User: What surface of the target does this nanobody cover? The target is bacterial ferrous iron transport protein A.

Target sequence: MDATLTDLRSETAVLDPLPSRPTSLADLPTGQPARVREVRLPQAGSGHGHGAQLVLRLLEIGFVPGESVSVVAIGPGGREPLAVRVAGALFALRLHEAEHVLVEPL

Starting nanobody: QVQLVESGGGLVQPGGSLRLSCAASGSTSGILEMGWYRQAPGEQRESVASMDNLGGAYYADSVKGRFTISRDNAKNTVALQMNSLKPEDTAVYYCHAYVFEGGGIVQYWGQGTQVTVSS

Folding the sequences together gives this model.
């Protein structure tokens, strides 16, 4: 009974009410460490060809659940490109690409 | 420190084609994006096309469908294939790079290459 209740509490703590607005890489402050939670499909159409290709590229590069990620710099215009470090490698992302990468800030 | 060297500019008739190339040298490990800007006389410099290190290509509306950017990351080169050229494309074309350097994103520019589209 106590172990079962503890398991439920642990599961409930892991499932604390989900944020209404999950954090994406596009919203992550520069220098804030995070882990990739998932790469989501674009809301405008789950079958949109450009969206599916982008998701596949992000996964191939290393944006997989659990991977360490951070935004290390933002371009001179103050919005994009984002210099993103994932698994030790550095990539440029535009905001519309970064929006697909959901993260858990650390 | 990154140096960008363009080639391929010249004079071409309307409807013609031209291919620009740009090679990056120096401390190139931080290159995040390479691309092309242009500046016509009396105009501000405007973005034409760029390609990031994920393979994402971006184009100005005025050149979509006519220009194609390509990039060889292993050689740190970027090329711009310009088809169906119009007199309005006449400008100095500059190679451009965003480079992660010294904890930030810095811009580098080539010297420019003249493209003239004239009947």
């Amino acid at each position: 009974m106590d172990a079962t209740l503890t398991d439920l509490r642990s599961e409930t703590a892991v499932l604390d009410p989900l944020p209404s607005r999950p954090t994406s890489l596009a919203d992550l402050p520069t220098g804030q460490p995070a882990r990739v939670r998932e790469v989501r499909l674009p809301q405008a159409g789950s079958g949109h060809g450009h969206g599916a290709q982008l998701v596949l590229r992000l996964l191939e590069i290393g944006f997989v659940p659990g991977e360490s990620v951070s935004v290390v710099a933002i371009g001179p215009g103050g919005r994009e490109p984002l210099a993103v470090r994932v698994a030790g490698a550095l990539f440029a992302l535009r905001l519309h690409e970064a929006e697909h990468v959901l993260v858990e800030p650390l | 420190q990154v140096q960008l060297v363009e080639s391929g500019g010249g004079l071409v008739q309307p409807g013609g084609s031209l291919r620009l190339s740009c090679a990056a040298s120096g401390s190139t490990s931080g290159i995040l994006e390479m691309g092309w800007y242009r500046q016509a006389p009396g105009e501000q410099r405007e973005s034409v096309a760029s390609m990031d290190n994920l393979g994402g290509a971006y184009y100005a509306d005025s050149v979509k469908g006519r220009f194609t950017i390509s990039r060889d990351n292993a050689k740190n080169t970027v090329a711009l294939q310009m088809n169906s050229l119009k007199p309005e494309d006449t400008a100095v074309y500059y190679c451009h790079a965003y480079v992660f350097e010294g904890g930030g994103i810095v811009q580098y520019w080539g010297q420019g290459t003249q493209v003239t589209v004239s009947s």

Expert: It covers a patch of strands and the neighbouring helices and loops, where hydrophobic side chains lie beside charged ones. The structures and binding outcomes here are all predictions, with no measurements behind them. Numbering runs sequentially along each chain, not by an antibody scheme.

User: Each round puts one mutation into the best binder so far, the reference. What is the verdict on Y98N?

Expert: Unfavourable; predicted binding goes down. The binder's Y98, in CDR3, rests against target P76 and P81. With asparagine, the complex cannot be modelled with confidence, so the new contacts are unknown. Prolines pair well with aromatic rings, and a small amide probably offers them too little surface.

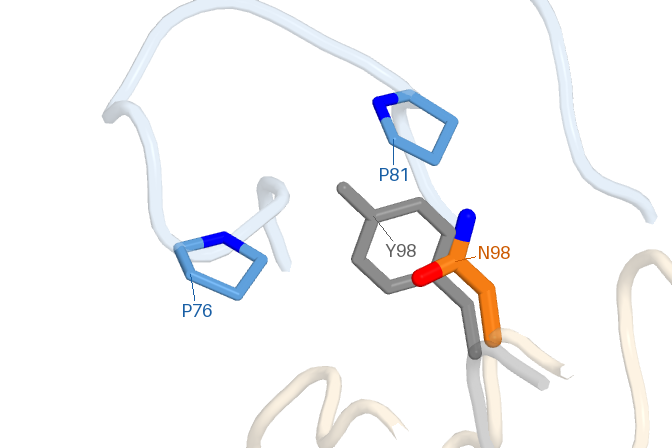
Y98N is shown near target P76 and P81, with the old side chain gray, the new one orange and target residues blue. Each close-up shows one of several predicted models, with close polar atoms joined by dashes; the text follows the consensus of the predictions, so the two can differ.

User: Is the L32M variant worse at binding than the reference?

Expert: No, they are predicted to be comparable. In CDR1, leucine touches target L90, while methionine reaches A83 and A92 instead. The binder's N53 also loses its hydrogen bond to the A92 backbone. This looks like an even trade, and leucine stays.

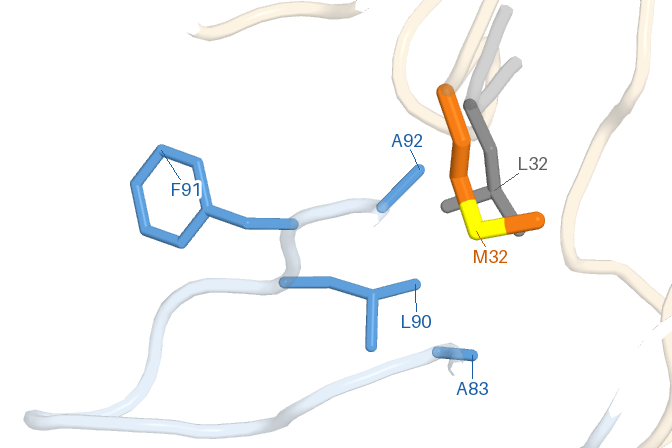
L32M is shown with target A83, L90, F91 and A92.

User: What is the effect of I105W?

Expert: Neutral, as computed. This CDR3 isoleucine lies across target A73, I74, G75, P81 and A83. Tryptophan keeps the last three, adds P76 and hydrogen-bonds to the I74 backbone, but gives up packing on A73 and I74. The site seems to accept either hydrophobic shape, and isoleucine remains.

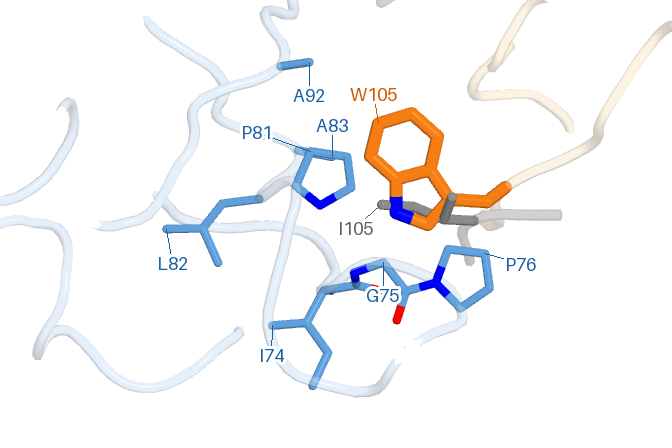
I105W is shown with target residues including I74, G75, P76, P81 and A83.

User: How does F100Y fare against the reference?

Expert: It fares better in the predictions and becomes the reference. Both rings pack from CDR3 onto target V72, A73 and L90. No hydrogen bond appears for the added hydroxyl, so the contacts leave the gain unexplained.

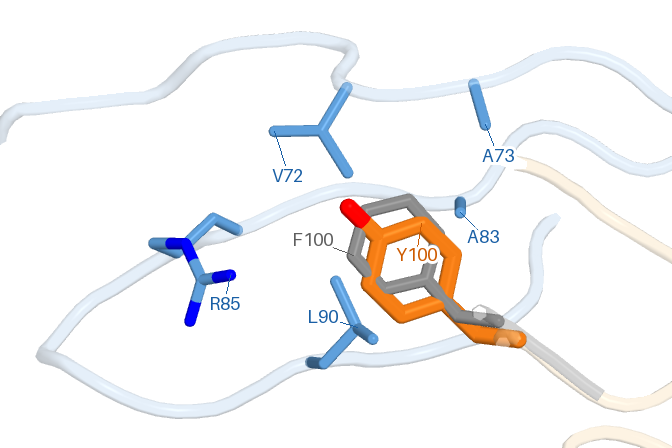
F100Y is shown with target V72, A73, A83, R85 and L90.

User: Does L54A show enhanced affinity?

Expert: No, predicted affinity is greatly diminished. The binder's L54, in CDR2, sits against a hydrophobic cluster of target I61, F91 and L93. The alanine variant yields no reliable binding arrangement. A lone methyl is probably too short to fill the space.

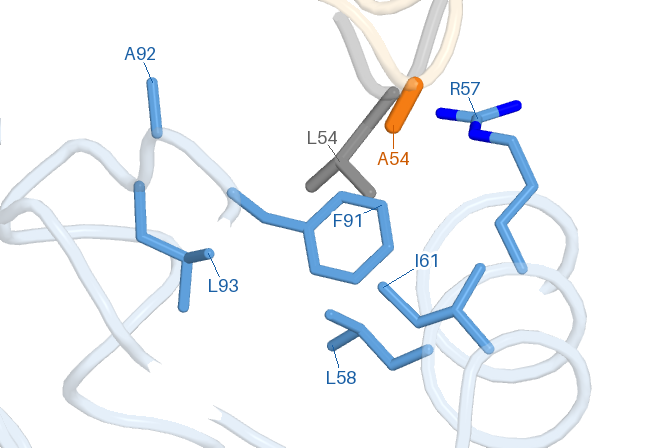
L54A is laid onto the earlier design's pose, with target R57, L58, I61, F91, A92 and L93.

User: What verdict would you give G56I?

Expert: Strongly favourable; predicted binding rises a great deal, and the mutation is kept. Glycine in CDR2 only grazes target R57, whereas isoleucine packs against target H50 and Q53. Its neighbours gain too: binder L54 meets target R57, while binder Y58 packs on H50 and the binder's A57 backbone hydrogen-bonds to it. Binder I105 loses a contact with P76. The new side chain seems to fill unused space and help CDR2 settle against the target.

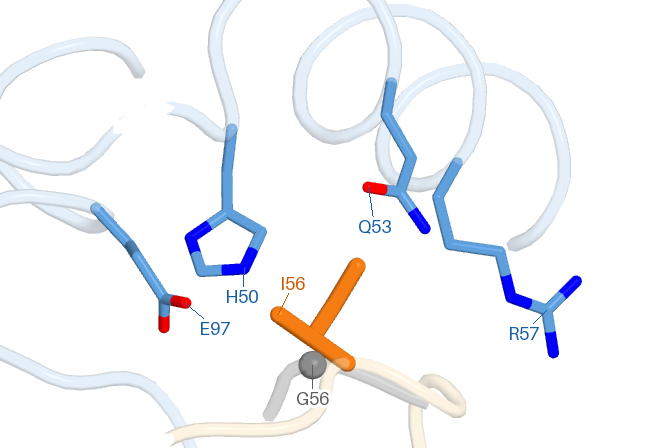
G56I is shown with target H50, Q53, R57 and E97.

User: Is Y98F worse than this reference?

Expert: Yes, it is predicted to be worse. Phenylalanine still contacts target P76 and P81, though elsewhere binder Y58 loses its packing on H50. Alongside Y98N, this suggests that both ring and hydroxyl matter, but the contacts do not reveal what the hydroxyl does.

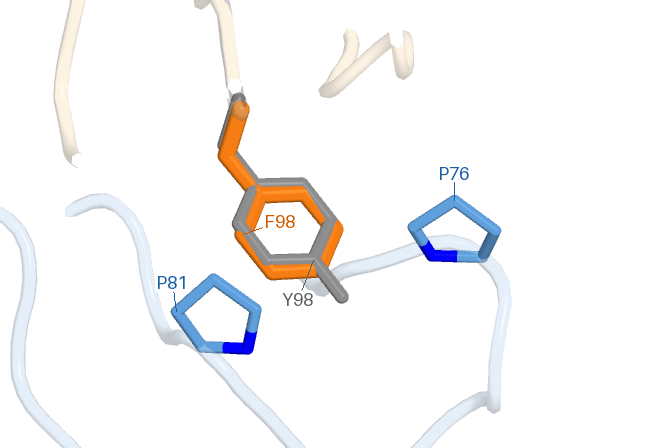
Y98F is shown with target P76 and P81.

User: What effect does Y58N have?

Expert: A large negative one on modelled binding. This CDR2 tyrosine packs on target H50 and R94 and hydrogen-bonds to E97, while asparagine merely brushes H96. Binder S50 loses its hydrogen bond to R94, and binder L54 loses hold of target R57, although I56 picks up a contact there. Asparagine can hydrogen-bond, but probably lacks the reach and flat face needed here.

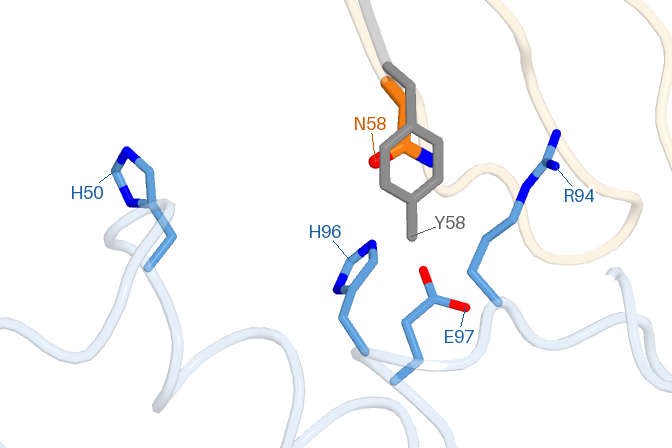
Y58N is shown with target H50, R94, H96 and E97.

User: How does L54G compare with the reference?

Expert: It is expected to fare far worse. The binder's leucine now contacts target R57, L58, I61, F91 and L93, with a backbone hydrogen bond to R57. Glycine hardly reaches I61 and F91. Binder I56 also leaves H50 and Q53, and N53 loses its bond to the A92 backbone. As with alanine, the likely cause is an unfilled hydrophobic site, perhaps compounded by a looser loop.

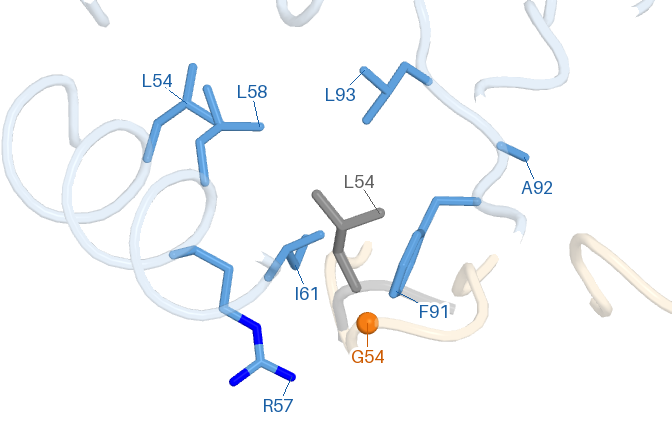
Binder L54G is shown with target residues including R57, L58, I61, F91 and L93.

User: Does Y58W enhance affinity?

Expert: No, computed affinity falls sharply. Tyrosine's contacts with target H50, R94 and E97 disappear, and tryptophan finds no lasting partner. Binder L54 stops packing on R57, and I56 on H50 and Q53. With both a smaller and a larger replacement doing poorly, the site appears to suit tyrosine's particular shape and hydroxyl.

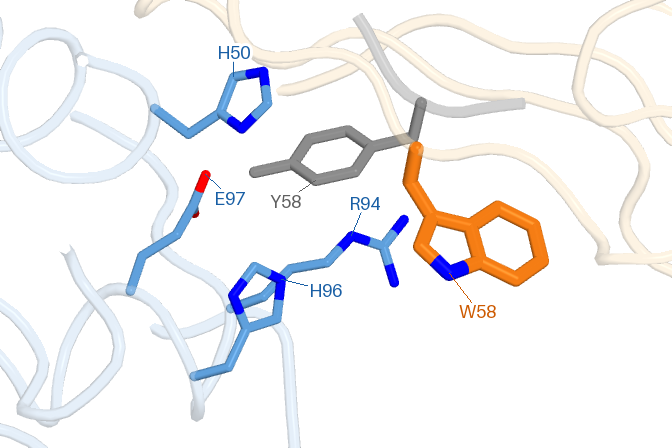
Y58W is shown with target H50, R94, H96 and E97.

User: What is the verdict on E33F?

Expert: Very unfavourable; predicted binding drops steeply. The CDR1 glutamate forms a salt bridge with target R94. Phenylalanine instead packs on P81, A92 and R94. That packing apparently cannot make up for the lost charge pairing in this design, or the ring fits awkwardly.

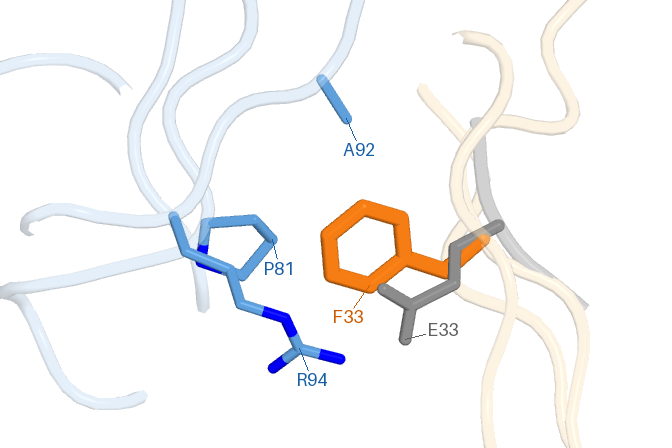
E33F is shown with target P81, A92 and R94.

User: Is L54M worse than the reference?

Expert: No, their modelled binding is similar. Methionine keeps the backbone hydrogen bond to target R57 and the packing on L58, I61, F91 and L93, losing only the packing on R57. Unlike alanine and glycine, it seems bulky enough to fill the site. Leucine is retained.

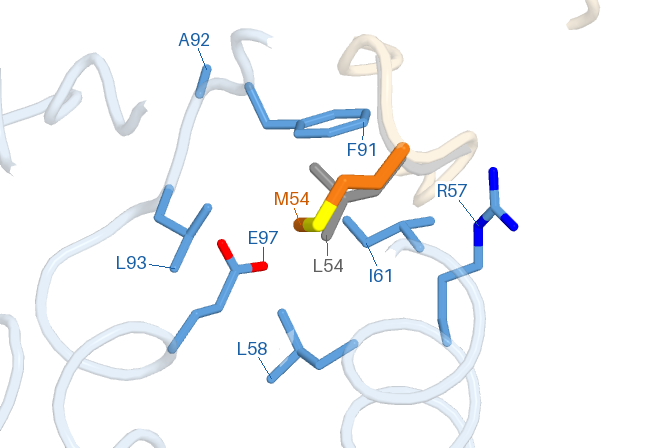
L54M is shown with target residues including R57, L58, I61, F91 and L93.

User: What is the effect of D52Y?

Expert: Positive, by prediction, so it joins the reference. The CDR2 aspartate sits near target E97, where two negative charges should repel. Tyrosine removes that charge and packs on target P81, A92, L93 and R94. Binder Y58 gains packing on H96 and E97 and a hydrogen bond to H96. Together these changes seem to outweigh the loss of E33's salt bridge to R94, which suggests the bridge alone may not explain the E33F result.

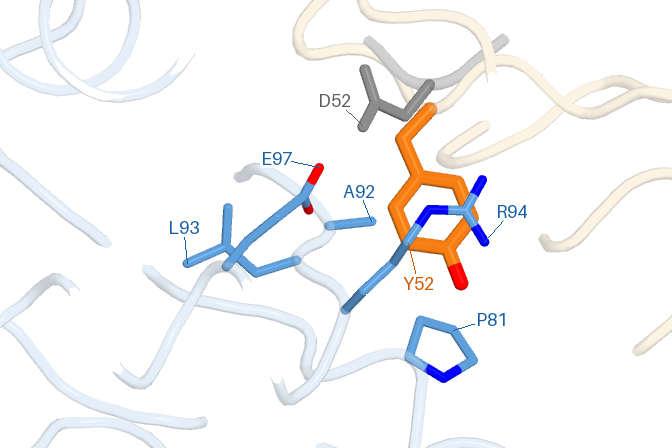
D52Y is shown with target P81, A92, L93, R94 and E97.

User: How does L32W fare?

Expert: Far worse, according to the predictions. Leucine here touches target L90 and A92, and tryptophan adds A83 and F91. However, binder Y100 shifts from A73 to A83, binder L54 loses target L58, and Y58 loses its hydrogen bond to H96. Since the slimmer methionine is tolerated in an earlier reference, the big ring probably crowds the interface.

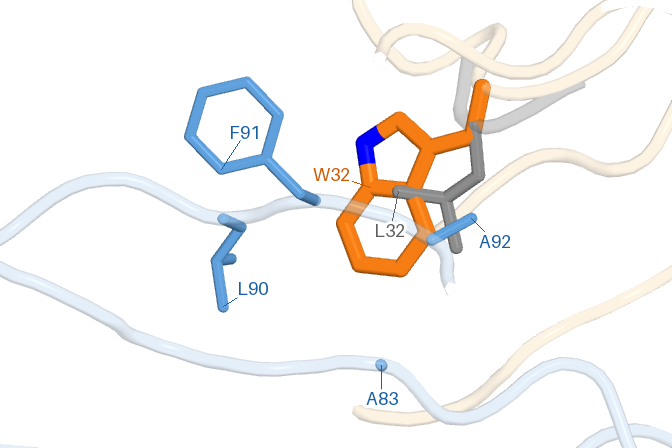
L32W is shown with target A83, L90, F91 and A92.

User: Does G103A show enhanced affinity?

Expert: No, the expected affinity is comparable. This CDR3 glycine only skims target V72 and A73, and alanine makes no consistent contact. The position seems peripheral, and glycine stays.

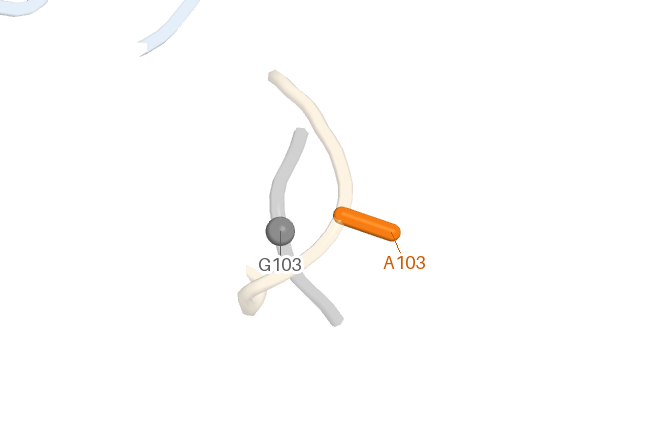
G103A is shown with no target residue close enough to draw.

User: What verdict would you give A57N?

Expert: Neutral; predicted binding is flat. The CDR2 alanine hydrogen-bonds to target H50 through its backbone, while asparagine makes only glancing contact. Binder S50 loses its bond to R94, and Y52 its packing on L93. The contacts do not explain why these losses cost so little. Alanine is kept.

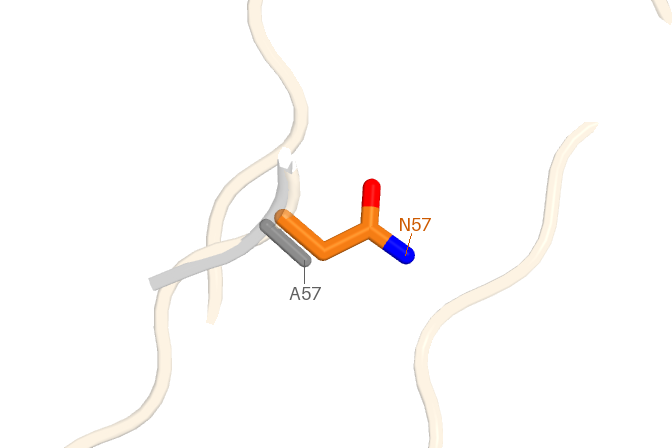
A57N is shown without target residues, as none lies near enough to draw.

User: Which design comes out best overall?

Expert: The one carrying F100Y, G56I and D52Y. It is predicted to bind far better than the start, with a confidently modelled interface.

Final nanobody: QVQLVESGGGLVQPGGSLRLSCAASGSTSGILEMGWYRQAPGEQRESVASMYNLGIAYYADSVKGRFTISRDNAKNTVALQMNSLKPEDTAVYYCHAYVYEGGGIVQYWGQGTQVTVSS

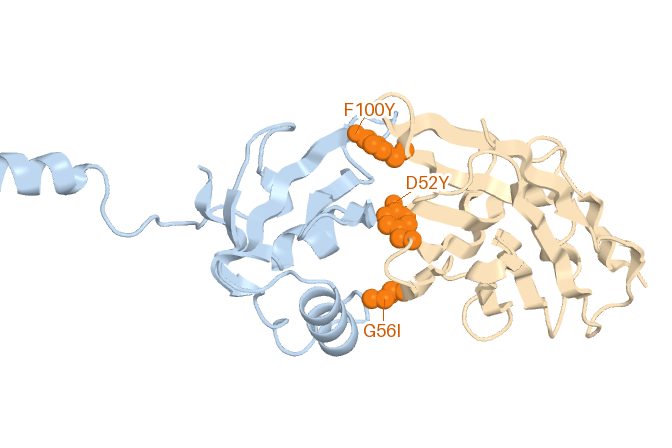
The whole final complex is shown with the target pale blue, the binder pale orange and the side chains that differ from the start as orange spheres.

User: What does this target want from a binder?

Expert: The predictions favour a closely fitted CDR2. Binder position 54 needs a sizeable hydrophobic side chain, leucine or methionine, against target L58, I61, F91 and L93. Isoleucine at 56 gives the largest gain and ends up against H50 and the target's own L54. Tyrosine suits 58, where it packs on H50 and R94 and hydrogen-bonds to H96 and E97. It also suits 52, covering P81, A92, L93 and R94 without a negative charge near E97.

In CDR3, tyrosine is preferred to phenylalanine both at 98, against the target prolines, and at 100, against V72, A73 and L90. Position 105 accepts isoleucine or tryptophan, 32 in CDR1 accepts leucine or methionine, and 57 and 103 tolerate the modest changes tried.

The predictions argue against shrinking binder positions 54, 58 or 98, placing tryptophan at 32 or 58, and replacing E33 with phenylalanine. Added bulk seems to pay only where it leaves the neighbouring residues well seated.